The target is the dehydratase medium subunit from *Clostridium pasteurianum*, and the binder is a nanobody. Residues are numbered sequentially along each chain shown.

Target sequence: MKEKFNINKPTINVYFNPNIKDKNILNNILLGMEEESIPYKIEENSEKDSVKLGYIAAKNSKLEVGIGIGTDNIIVIHYSKLTLNNPLFKVKITDTKKNIRFIGANAARLVKKNPFKNMDFMY
Starting binder sequence: QVQLQESGGGLVQAGGSLRLSCAVSGIPALEHPIYWYRQAPGKQRELVAIILVEDDIIYADSAKGRFTISRDNTKNTVYLQMDNLKPEDTAVYYCNARINLGQYWGQGTQVTVSS

Structure prediction before any mutation:
Amino acid sequence: MKEKFNINKPTINVYFNPNIKDKNILNNILLGMEEESIPYKIEENSEKDSVKLGYIAAKNSKLEVGIGIGTDNIIVIHYSKLTLNNPLFKVKITDTKKNIRFIGANAARLVKKNPFKNMDFMY
Amino acid sequence: QVQLQESGGGLVQAGGSLRLSCAVSGIPALEHPIYWYRQAPGKQRELVAIILVEDDIIYADSAKGRFTISRDNTKNTVYLQMDNLKPEDTAVYYCNARINLGQYWGQGTQVTVSS
Repeated sequence: MKEKFNINKPTINVYFNPNIKDKNILNNILLGMEEESIPYKIEENSEKDSVKLGYIAAKNSKLEVGIGIGTDNIIVIHYSKLTLNNPLFKVKITDTKKNIRFIGANAARLVKKNPFKNMDFMY
Repeated sequence: QVQLQESGGGLVQAGGSLRLSCAVSGIPALEHPIYWYRQAPGKQRELVAIILVEDDIIYADSAKGRFTISRDNTKNTVYLQMDNLKPEDTAVYYCNARINLGQYWGQGTQVTVSS
């Protein structure tokens, strides 16, 4: 009898440092991607710098999009075609829950090439 | 010395068109993502459009179908063509470049859309 294994779907990668103070932020980001129906993979990483985390996440993503959450109080959306120090967006971790969820949604919309949701604050 | 300078703003009737320019000096514009933002009085700054390296383009919801971002590498200039303008598009429009974790902003150009 031949068994079929599930084929892993291409994912947006979310890399985070386990020492982040508020892990509920992670759940809000994941909800944003779930609302847009794009699969994601979440992984702990010892790196503390959100830009580096986002960069590595994007480079390892077949969907070319990565989200990095280090201990530096920012969330980074990165894109594989950008260089390390030129992340697509940085968002303060103290932002509203709505904006945090829109980070995940906009990462997914980047994959789908759909227009971004307007966020109250983005830099 | 990286500098960005916006131009092309002005007063226009609803339904009209404007083309904004972002002249970039000190860096090749084609090597860096260039962002257009806008800020209406009393509101937070919001994204309008991005042109990435290799000319991938991202629009915000409010801009799709009406605004077109483009780049002329011979003039080192990024454009935002704005068509079918609405009063809610009234804002100061800024271009922005990000280089090595630094951000460079232009001084902004005012767009006013009358009803």

Every structure and binding outcome described here was computed from predicted interfaces; none has been measured in the laboratory.

### Design 1: L52I

The first mutation, L52I, was in CDR2 of the binder, where L52 packed against the target's Y79. The swap is predicted to strengthen binding, so I52 was carried forward in the current lead. In the new model, I52 touched the target's L82 and L88 as well as Y79. Nearby, the binder's D56 gained a salt bridge with the target's K113. A likely reason is that isoleucine keeps leucine's size and oily character but is shaped differently, which here let it reach more of an apolar patch.

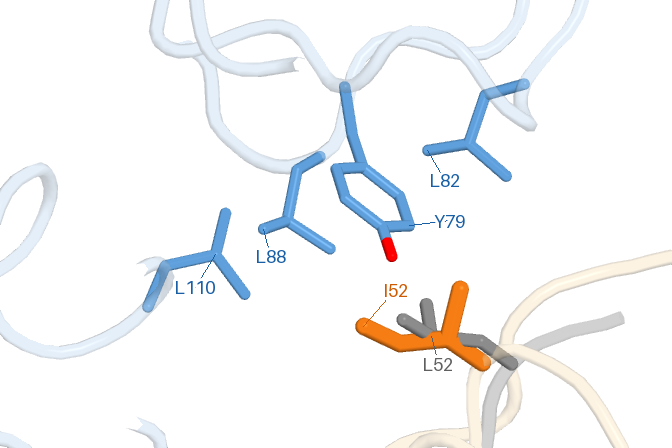
Close-up of L52I, with the old side chain in gray, the new one in orange and target residues Y79, L82, L88 and L110 in blue. Throughout, dashed lines are the polar contacts of just the one model drawn; a bond that most other predictions lack is treated as absent in the text.

### Design 2: Y59W, R98T, N100T

Three mutations were made together: Y59W in CDR2, and R98T and N100T in CDR3. In the current lead, Y59 shared a backbone-to-backbone hydrogen bond with the target's F116. The R98 side chain hydrogen-bonded to the backbone of the target's Y123 and packed on its ring, while the backbone of N100 bonded to the target's N86. Computed binding went down sharply, and the lead stayed as it was. The model gave no reliable placement for the new side chains. Threonine is much shorter than arginine and carries no charge, so the loss of R98 may have contributed, but the three changes cannot be separated.

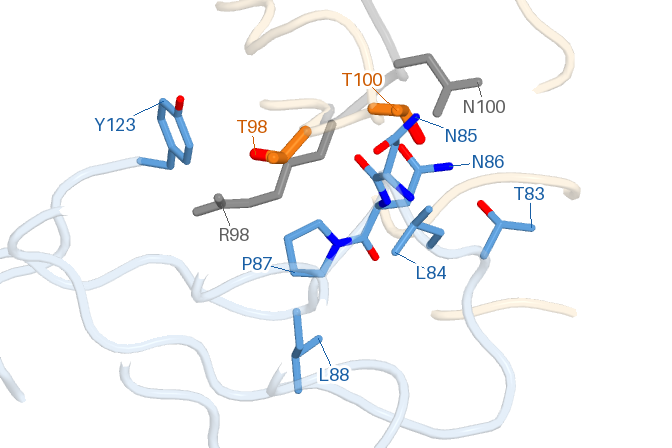
Close-up of R98T and N100T laid onto the earlier design's pose, with target residues T83, L84, N85, N86, P87, L88 and Y123.

### Design 3: Y35K, I99Y, N100Y

This design combined Y35K in CDR1 with I99Y and N100Y in CDR3. The side chain of Y35 hydrogen-bonded to the backbone of the target's L88 and packed on F89. I99 made only slight contact with the target's N86, and N100 bonded to N86 through its backbone. Together the mutations are expected to reduce affinity, and they were not kept. Yet K35 preserved both of the tyrosine's contacts, and Y100 kept its backbone bond while adding packing on the target's N85. One possible cost lay next door: the binder's R98 now sat close to the target's K90, and two positive charges repel.

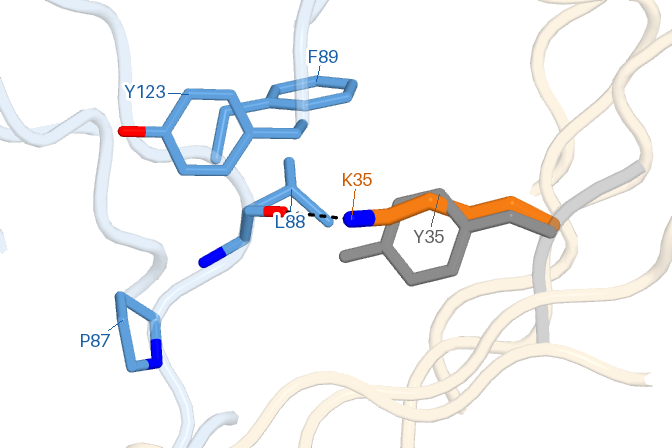
Close-up of Y35K, with target residues P87, L88, F89 and Y123.

### Design 4: D56E, I58F

Two CDR2 residues changed, D56E and I58F. D56 hydrogen-bonded to the target's Y79 and formed salt bridges with K81 and K113; I58 packed on the target's L110 and F116. The pair is predicted to strengthen binding, and both mutations entered the current lead. E56 held every one of the aspartate's contacts, as its matching charge would allow. F58 kept its two neighbors and added the target's Y79 and K113. The larger aromatic ring probably covers more of this surface, though the two mutations were not tested apart.

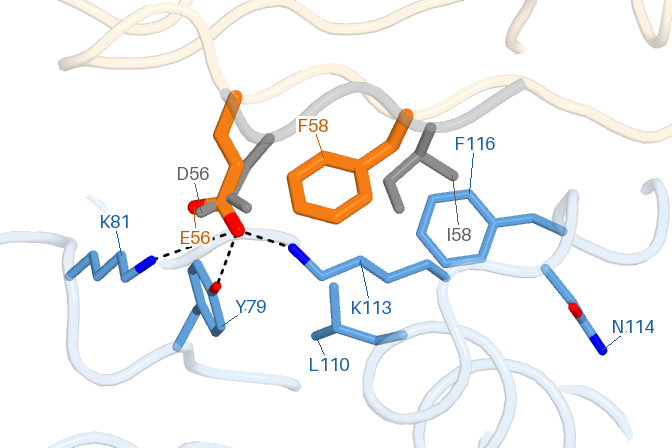
Close-up of D56E and I58F, with target residues Y79, K81, L110, K113, N114 and F116.

### Design 5: I50T, V53N

I50T and V53N were also in CDR2. I50 packed on the target's F89, whereas V53 only grazed K81. The result was a large drop in predicted binding, so the lead was retained. T50 lost the packing on F89 and made just a glancing contact with F116, while N53 touched K81 as lightly as valine had. A hydrogen bond from the binder's E46 to the target's N118 also disappeared. Threonine is smaller and more polar than isoleucine, which probably suits an aromatic neighbor less well.

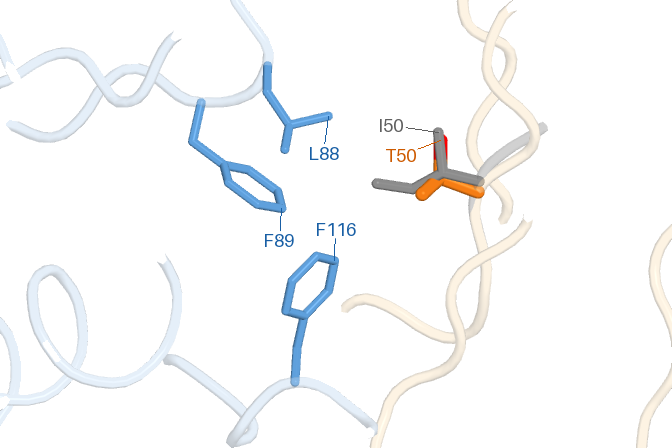
Close-up of I50T, with target residues L88, F89 and F116.

### Design 6: I52R, R98Y

Here I52R in CDR2 was paired with R98Y in CDR3. In the current lead, I52 packed on the target's Y79 and L82, and R98 packed on Y123. Affinity is expected to fall steeply with this pair, and neither mutation was adopted. No dependable binding arrangement emerged from the model, so the new contacts cannot be read. A plausible problem is the long, charged arginine placed where a compact, oily side chain had met apolar surface.

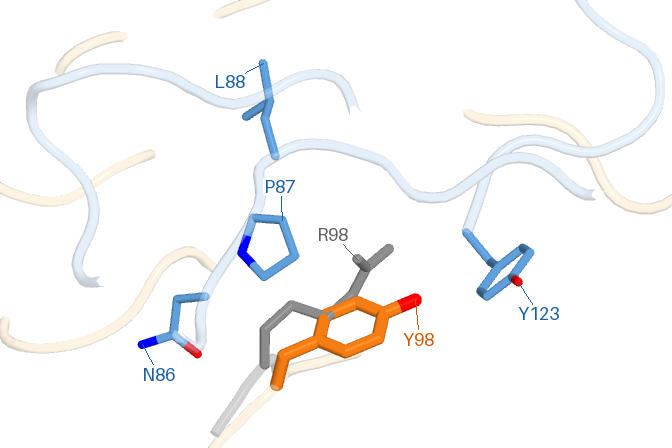
Close-up of R98Y laid onto the earlier design's pose, with target residues N86, P87, L88 and Y123.

### Design 7: I52A, Y59F, L101F

The mutations were I52A and Y59F in CDR2 and L101F in CDR3. I52 lay against the target's Y79 and L82. Y59 met F116 through a backbone-to-backbone hydrogen bond, and L101 bonded to N85 in the same way while packing on N85 and V51. Predicted binding weakened greatly, leaving the lead unchanged. Once more the modelled pose was unreliable. Alanine offers far less apolar surface than isoleucine, which may be part of the cause, but the share of each mutation is unknown.

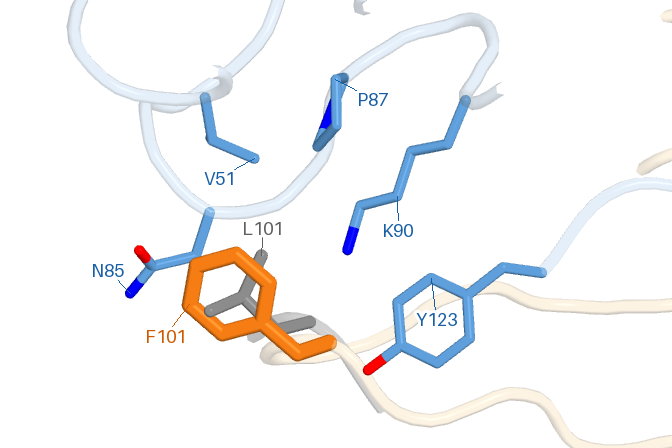
Close-up of L101F, with target residues V51, N85, P87, K90 and Y123.

### Design 8: N100V, L101I

Two neighbors in CDR3 changed, N100V and L101I. N100 held the target's N86 through a backbone hydrogen bond; L101 packed on V51 and N85 and shared a backbone-to-backbone bond with N85. Computed binding went down by a large margin, and the lead stood. V100 kept its bond to N86, but I101 lost all steady contact with the target. Other parts of the binder gained contacts, including a salt bridge from E54 to the target's K81, without making up the difference. The visible loss was at position 101, where isoleucine's different shape may have fitted poorly.

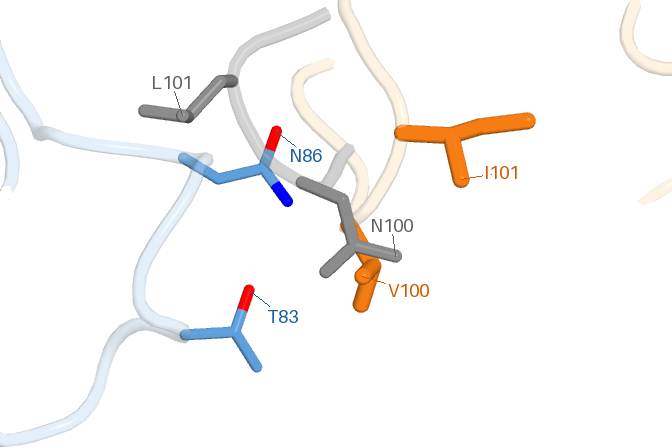
Close-up of L101I and N100V, with the old binder laid onto the new pose and target residues T83 and N86.

### Design 9: I52T

I52T was made alone. I52 packed on the target's Y79 and L82. This single change is predicted to weaken binding severely, and I52 was kept. The model no longer settled on a trustworthy pose. Because nothing else changed, the effect belongs to position 52. Threonine is branched like isoleucine but smaller and more polar, so the likely fault is lost oily contact.

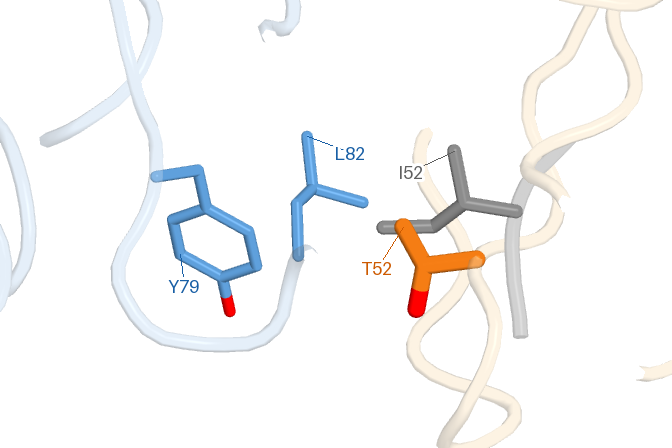
Close-up of I52T, with target residues Y79 and L82.

### Design 10: F58V, L101M

F58V in CDR2 was joined by L101M in CDR3. F58 packed on the target's Y79, L110, K113 and F116, while L101 touched V51 and N85 and bonded to N85 through its backbone. The two mutations are expected to reduce affinity strongly, and the lead did not change. V58 reached only F116. M101, by contrast, kept all of leucine's contacts and added the target's P87 and K90. The contacts therefore point toward position 58, where valine is probably too small, although the pair was not split.

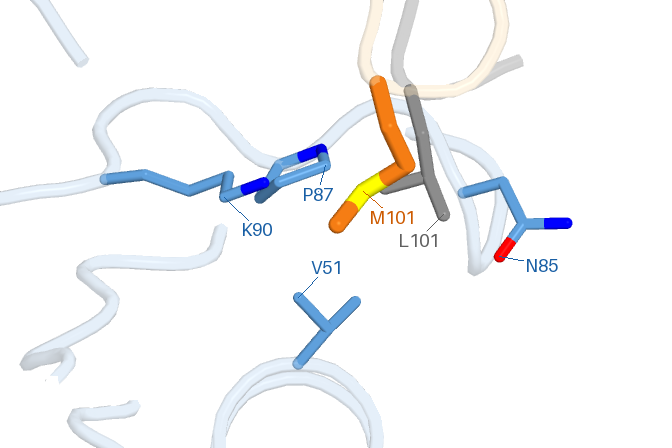
Close-up of L101M, with target residues V51, N85, P87 and K90.

### Design 11: I52N, F58P, R98L

I52N and F58P in CDR2 were combined with R98L in CDR3. The lead's I52 rested on the target's Y79 and L82, F58 covered Y79, L110, K113 and F116, and R98 lay against Y123. A steep fall in computed binding followed, and none of the three was carried forward. The predicted complex was too uncertain to show what replaced the old contacts. Polar asparagine in an oily spot is one plausible weakness among several.

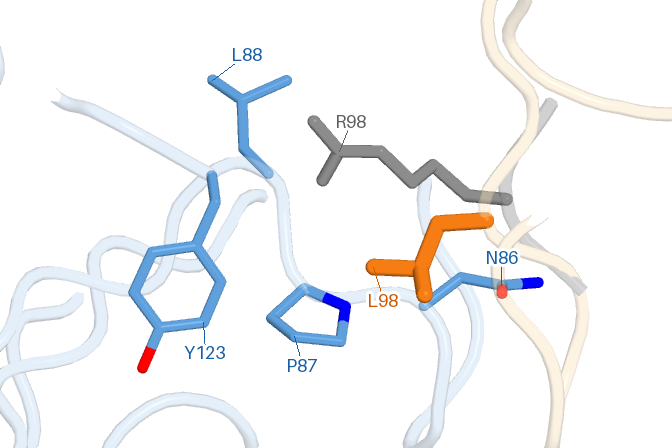
Close-up of R98L laid onto the earlier design's pose, with target residues N86, P87, L88 and Y123.

### Design 12: Y35F, R98K

Y35F in CDR1 and R98K in CDR3 were both conservative. The Y35 side chain hydrogen-bonded to the backbone of the target's L88 and packed on F89; R98 packed on Y123. The pair is predicted to weaken binding, plainly but not drastically, and the lead was kept. F35 still packed on F89 but lost the bond to L88, as expected for a ring without a hydroxyl. K98 lost its packing on Y123 and made only light contact with the target's N86, P87 and L88.

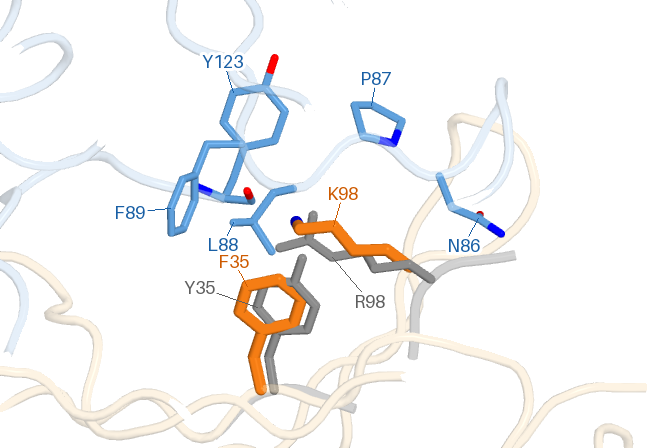
Close-up of R98K and Y35F, with target residues N86, P87, L88, F89 and Y123.

### Design 13: P33R, F58Y, N100I

One mutation fell in each CDR: P33R, F58Y and N100I. P33 brushed the target's L82 and N86, F58 packed on Y79, L110, K113 and F116, and N100 bonded to N86 through its backbone. Affinity is expected to drop heavily, so the lead remained. No reliable pose was found, and the cause stays open. A charged arginine beside the apolar L82 could be one contributor.

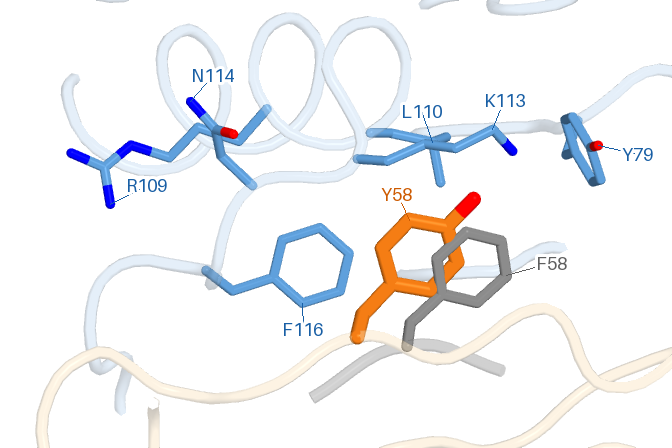
Close-up of F58Y, with target residues Y79, R109, L110, K113, N114 and F116.

### Design 14: P33L, N100D

P33L in CDR1 was tried with N100D in CDR3. P33 made only slight contact with the target's L82 and N86, and the backbone of N100 bonded to N86. Together they are predicted to enhance affinity, and both joined the current lead. L33 now packed firmly on L82, a natural match between two oily side chains. D100 kept the same backbone bond to N86, so its own contribution is unclear.

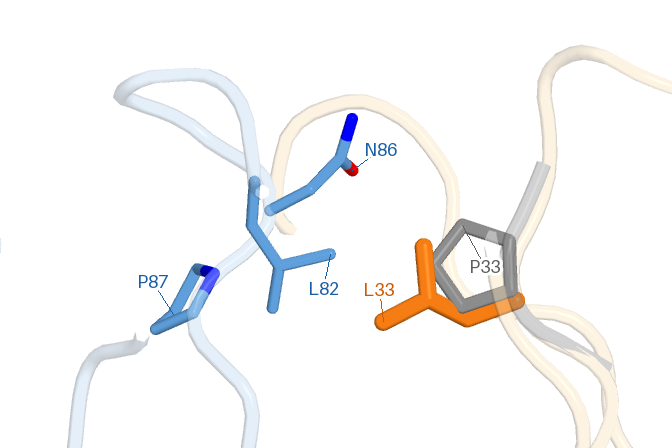
Close-up of P33L, with target residues L82, N86 and P87.

### Design 15: L30K, I99L, G102E

This design brought L30K in CDR1 together with I99L and G102E in CDR3. Neither L30 nor G102 had a steady contact with the target, and I99 only skimmed N86. Computed binding went up, and all three mutations were carried forward. K30 and E102 still made no lasting contact, and L99 touched N86 as lightly as before. The contacts do not explain the gain.

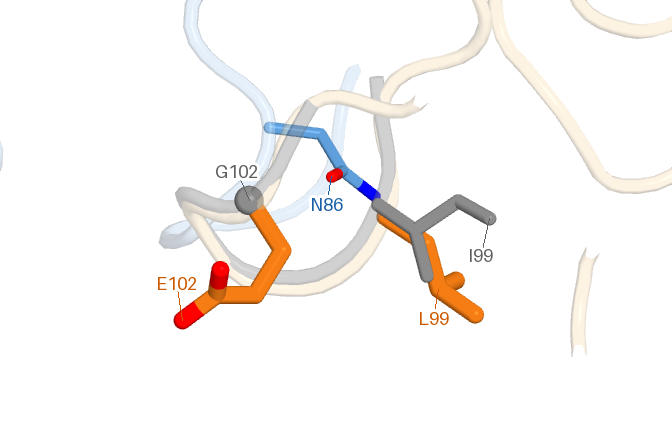
Close-up of I99L and G102E, with target residue N86.

### Design 16: V53L, R98F

V53L in CDR2 was paired with R98F in CDR3. V53 barely met the target's K81, while the R98 side chain hydrogen-bonded to the backbone of Y123 and packed on it. Predicted binding weakened greatly, and the lead was left alone. L53 had no steady contact. F98 packed on the target's P87 and K90 but lost Y123 altogether. Phenylalanine's side chain cannot form hydrogen bonds like arginine's, which probably mattered.

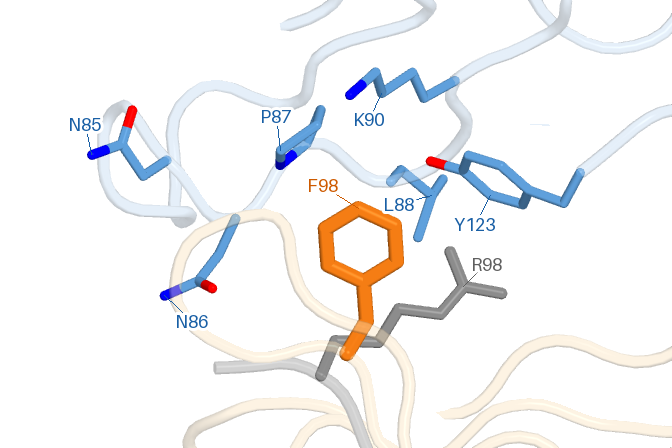
Close-up of R98F from the V53L, R98F design, with target residues N85, N86, P87, L88, K90 and Y123.

### Design 17: R98F

Next, R98F was made by itself. As before, the lead's R98 hydrogen-bonded to the backbone of the target's Y123 and packed on its side chain. A large loss of affinity is expected from this one mutation, and R98 was retained. F98 packed on the target's N86, P87, K90 and Y123, more residues than arginine had touched, but the hydrogen bond was gone. Greater packing evidently did not compensate in the prediction, which suggests that arginine's polar, charged group is important here.

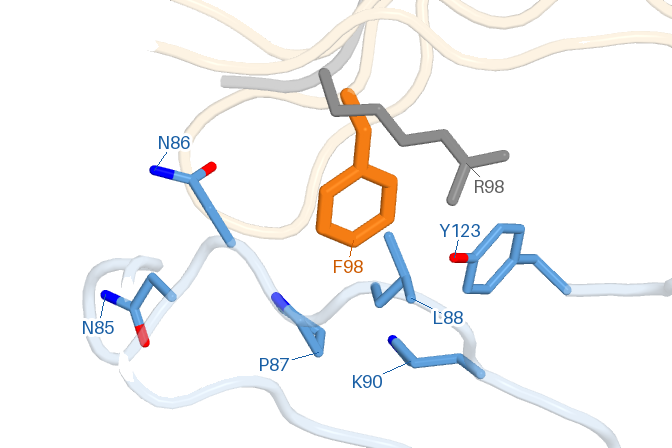
Close-up of R98F as a single mutation, with target residues N85, N86, P87, L88, K90 and Y123.

### Design 18: I52P, F58I, Y59F

Three CDR2 mutations were combined: I52P, F58I and Y59F. I52 packed on the target's Y79 and L82, F58 on Y79, L110, K113 and F116, and Y59 shared its backbone bond with F116. Computed binding went down sharply, and the lead was not replaced. The model offered no dependable pose. Isoleucine at 58 gives up the aromatic ring, a possible factor, but the effects of the three remain tangled.

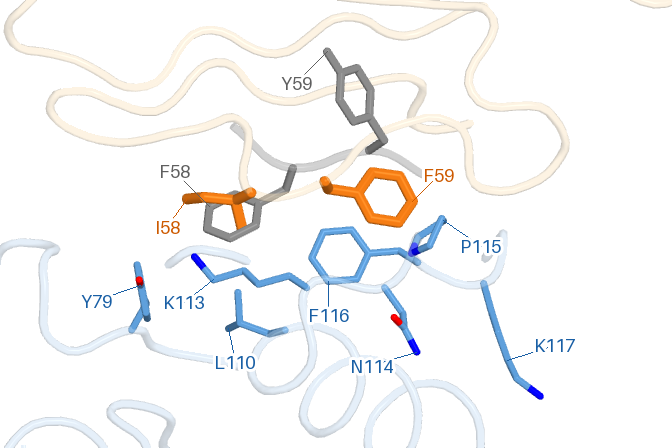
Close-up of F58I and Y59F laid onto the earlier design's pose, with target residues Y79, L110, K113, N114, P115, F116 and K117.

### The best design

The best design overall was design 15, which carries L30K, P33L, L52I, D56E, I58F, I99L, N100D and G102E. It is predicted to bind far more strongly than the starting nanobody.

Final binder sequence: QVQLQESGGGLVQAGGSLRLSCAVSGIPAKEHLIYWYRQAPGKQRELVAIIIVEDEIFYADSAKGRFTISRDNTKNTVYLQMDNLKPEDTAVYYCNARLDLEQYWGQGTQVTVSS

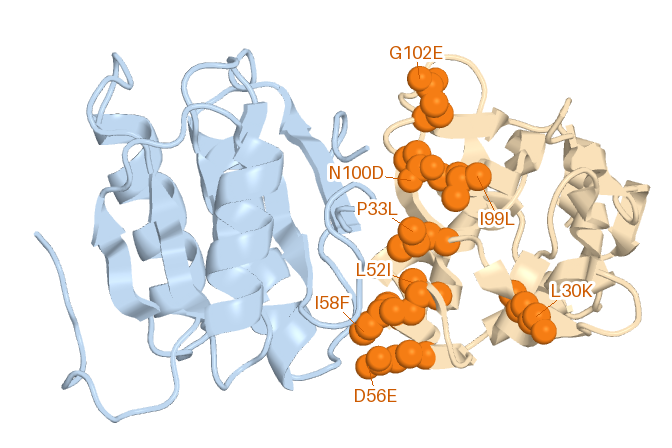
The whole final complex, with the target in pale blue, the binder in pale orange and the side chains that differ from the start as orange spheres.

### What this target wants from a binder

The predictions favor an oily CDR2 set against the target's apolar surface. Position 52 is the clearest case: isoleucine improved on leucine, and threonine alone was very costly. Alanine, asparagine, arginine and proline appeared there only in poor combinations. Position 58 seems to want phenylalanine, which spans the target's Y79, L110, K113 and F116, and position 50 an isoleucine against F89, though neither was tested alone. Leucine at 33 looks useful against L82, with the same doubt.

Polar contacts matter around this core. An acidic residue at 56 can pair with the target's K81 and K113. Arginine at 98 is strongly favored: phenylalanine alone failed in the prediction, and even lysine came with a loss. Tyrosine at 35 combines packing on F89 with a hydrogen bond to the backbone of L88; its replacements were tested only alongside other changes. D61, never varied, forms a salt bridge with the target's R109.

In CDR3, leucine at 101 serves the target's V51 and N85, and isoleucine lost that hold. Position 100 bonds through its backbone, so its best side chain is unsettled, as are those at 53 and 59. The benefit of K30, L99 and E102 is unexplained. Above all, the predictions advise against placing polar or undersized side chains at 52, or giving up arginine at 98 for extra packing.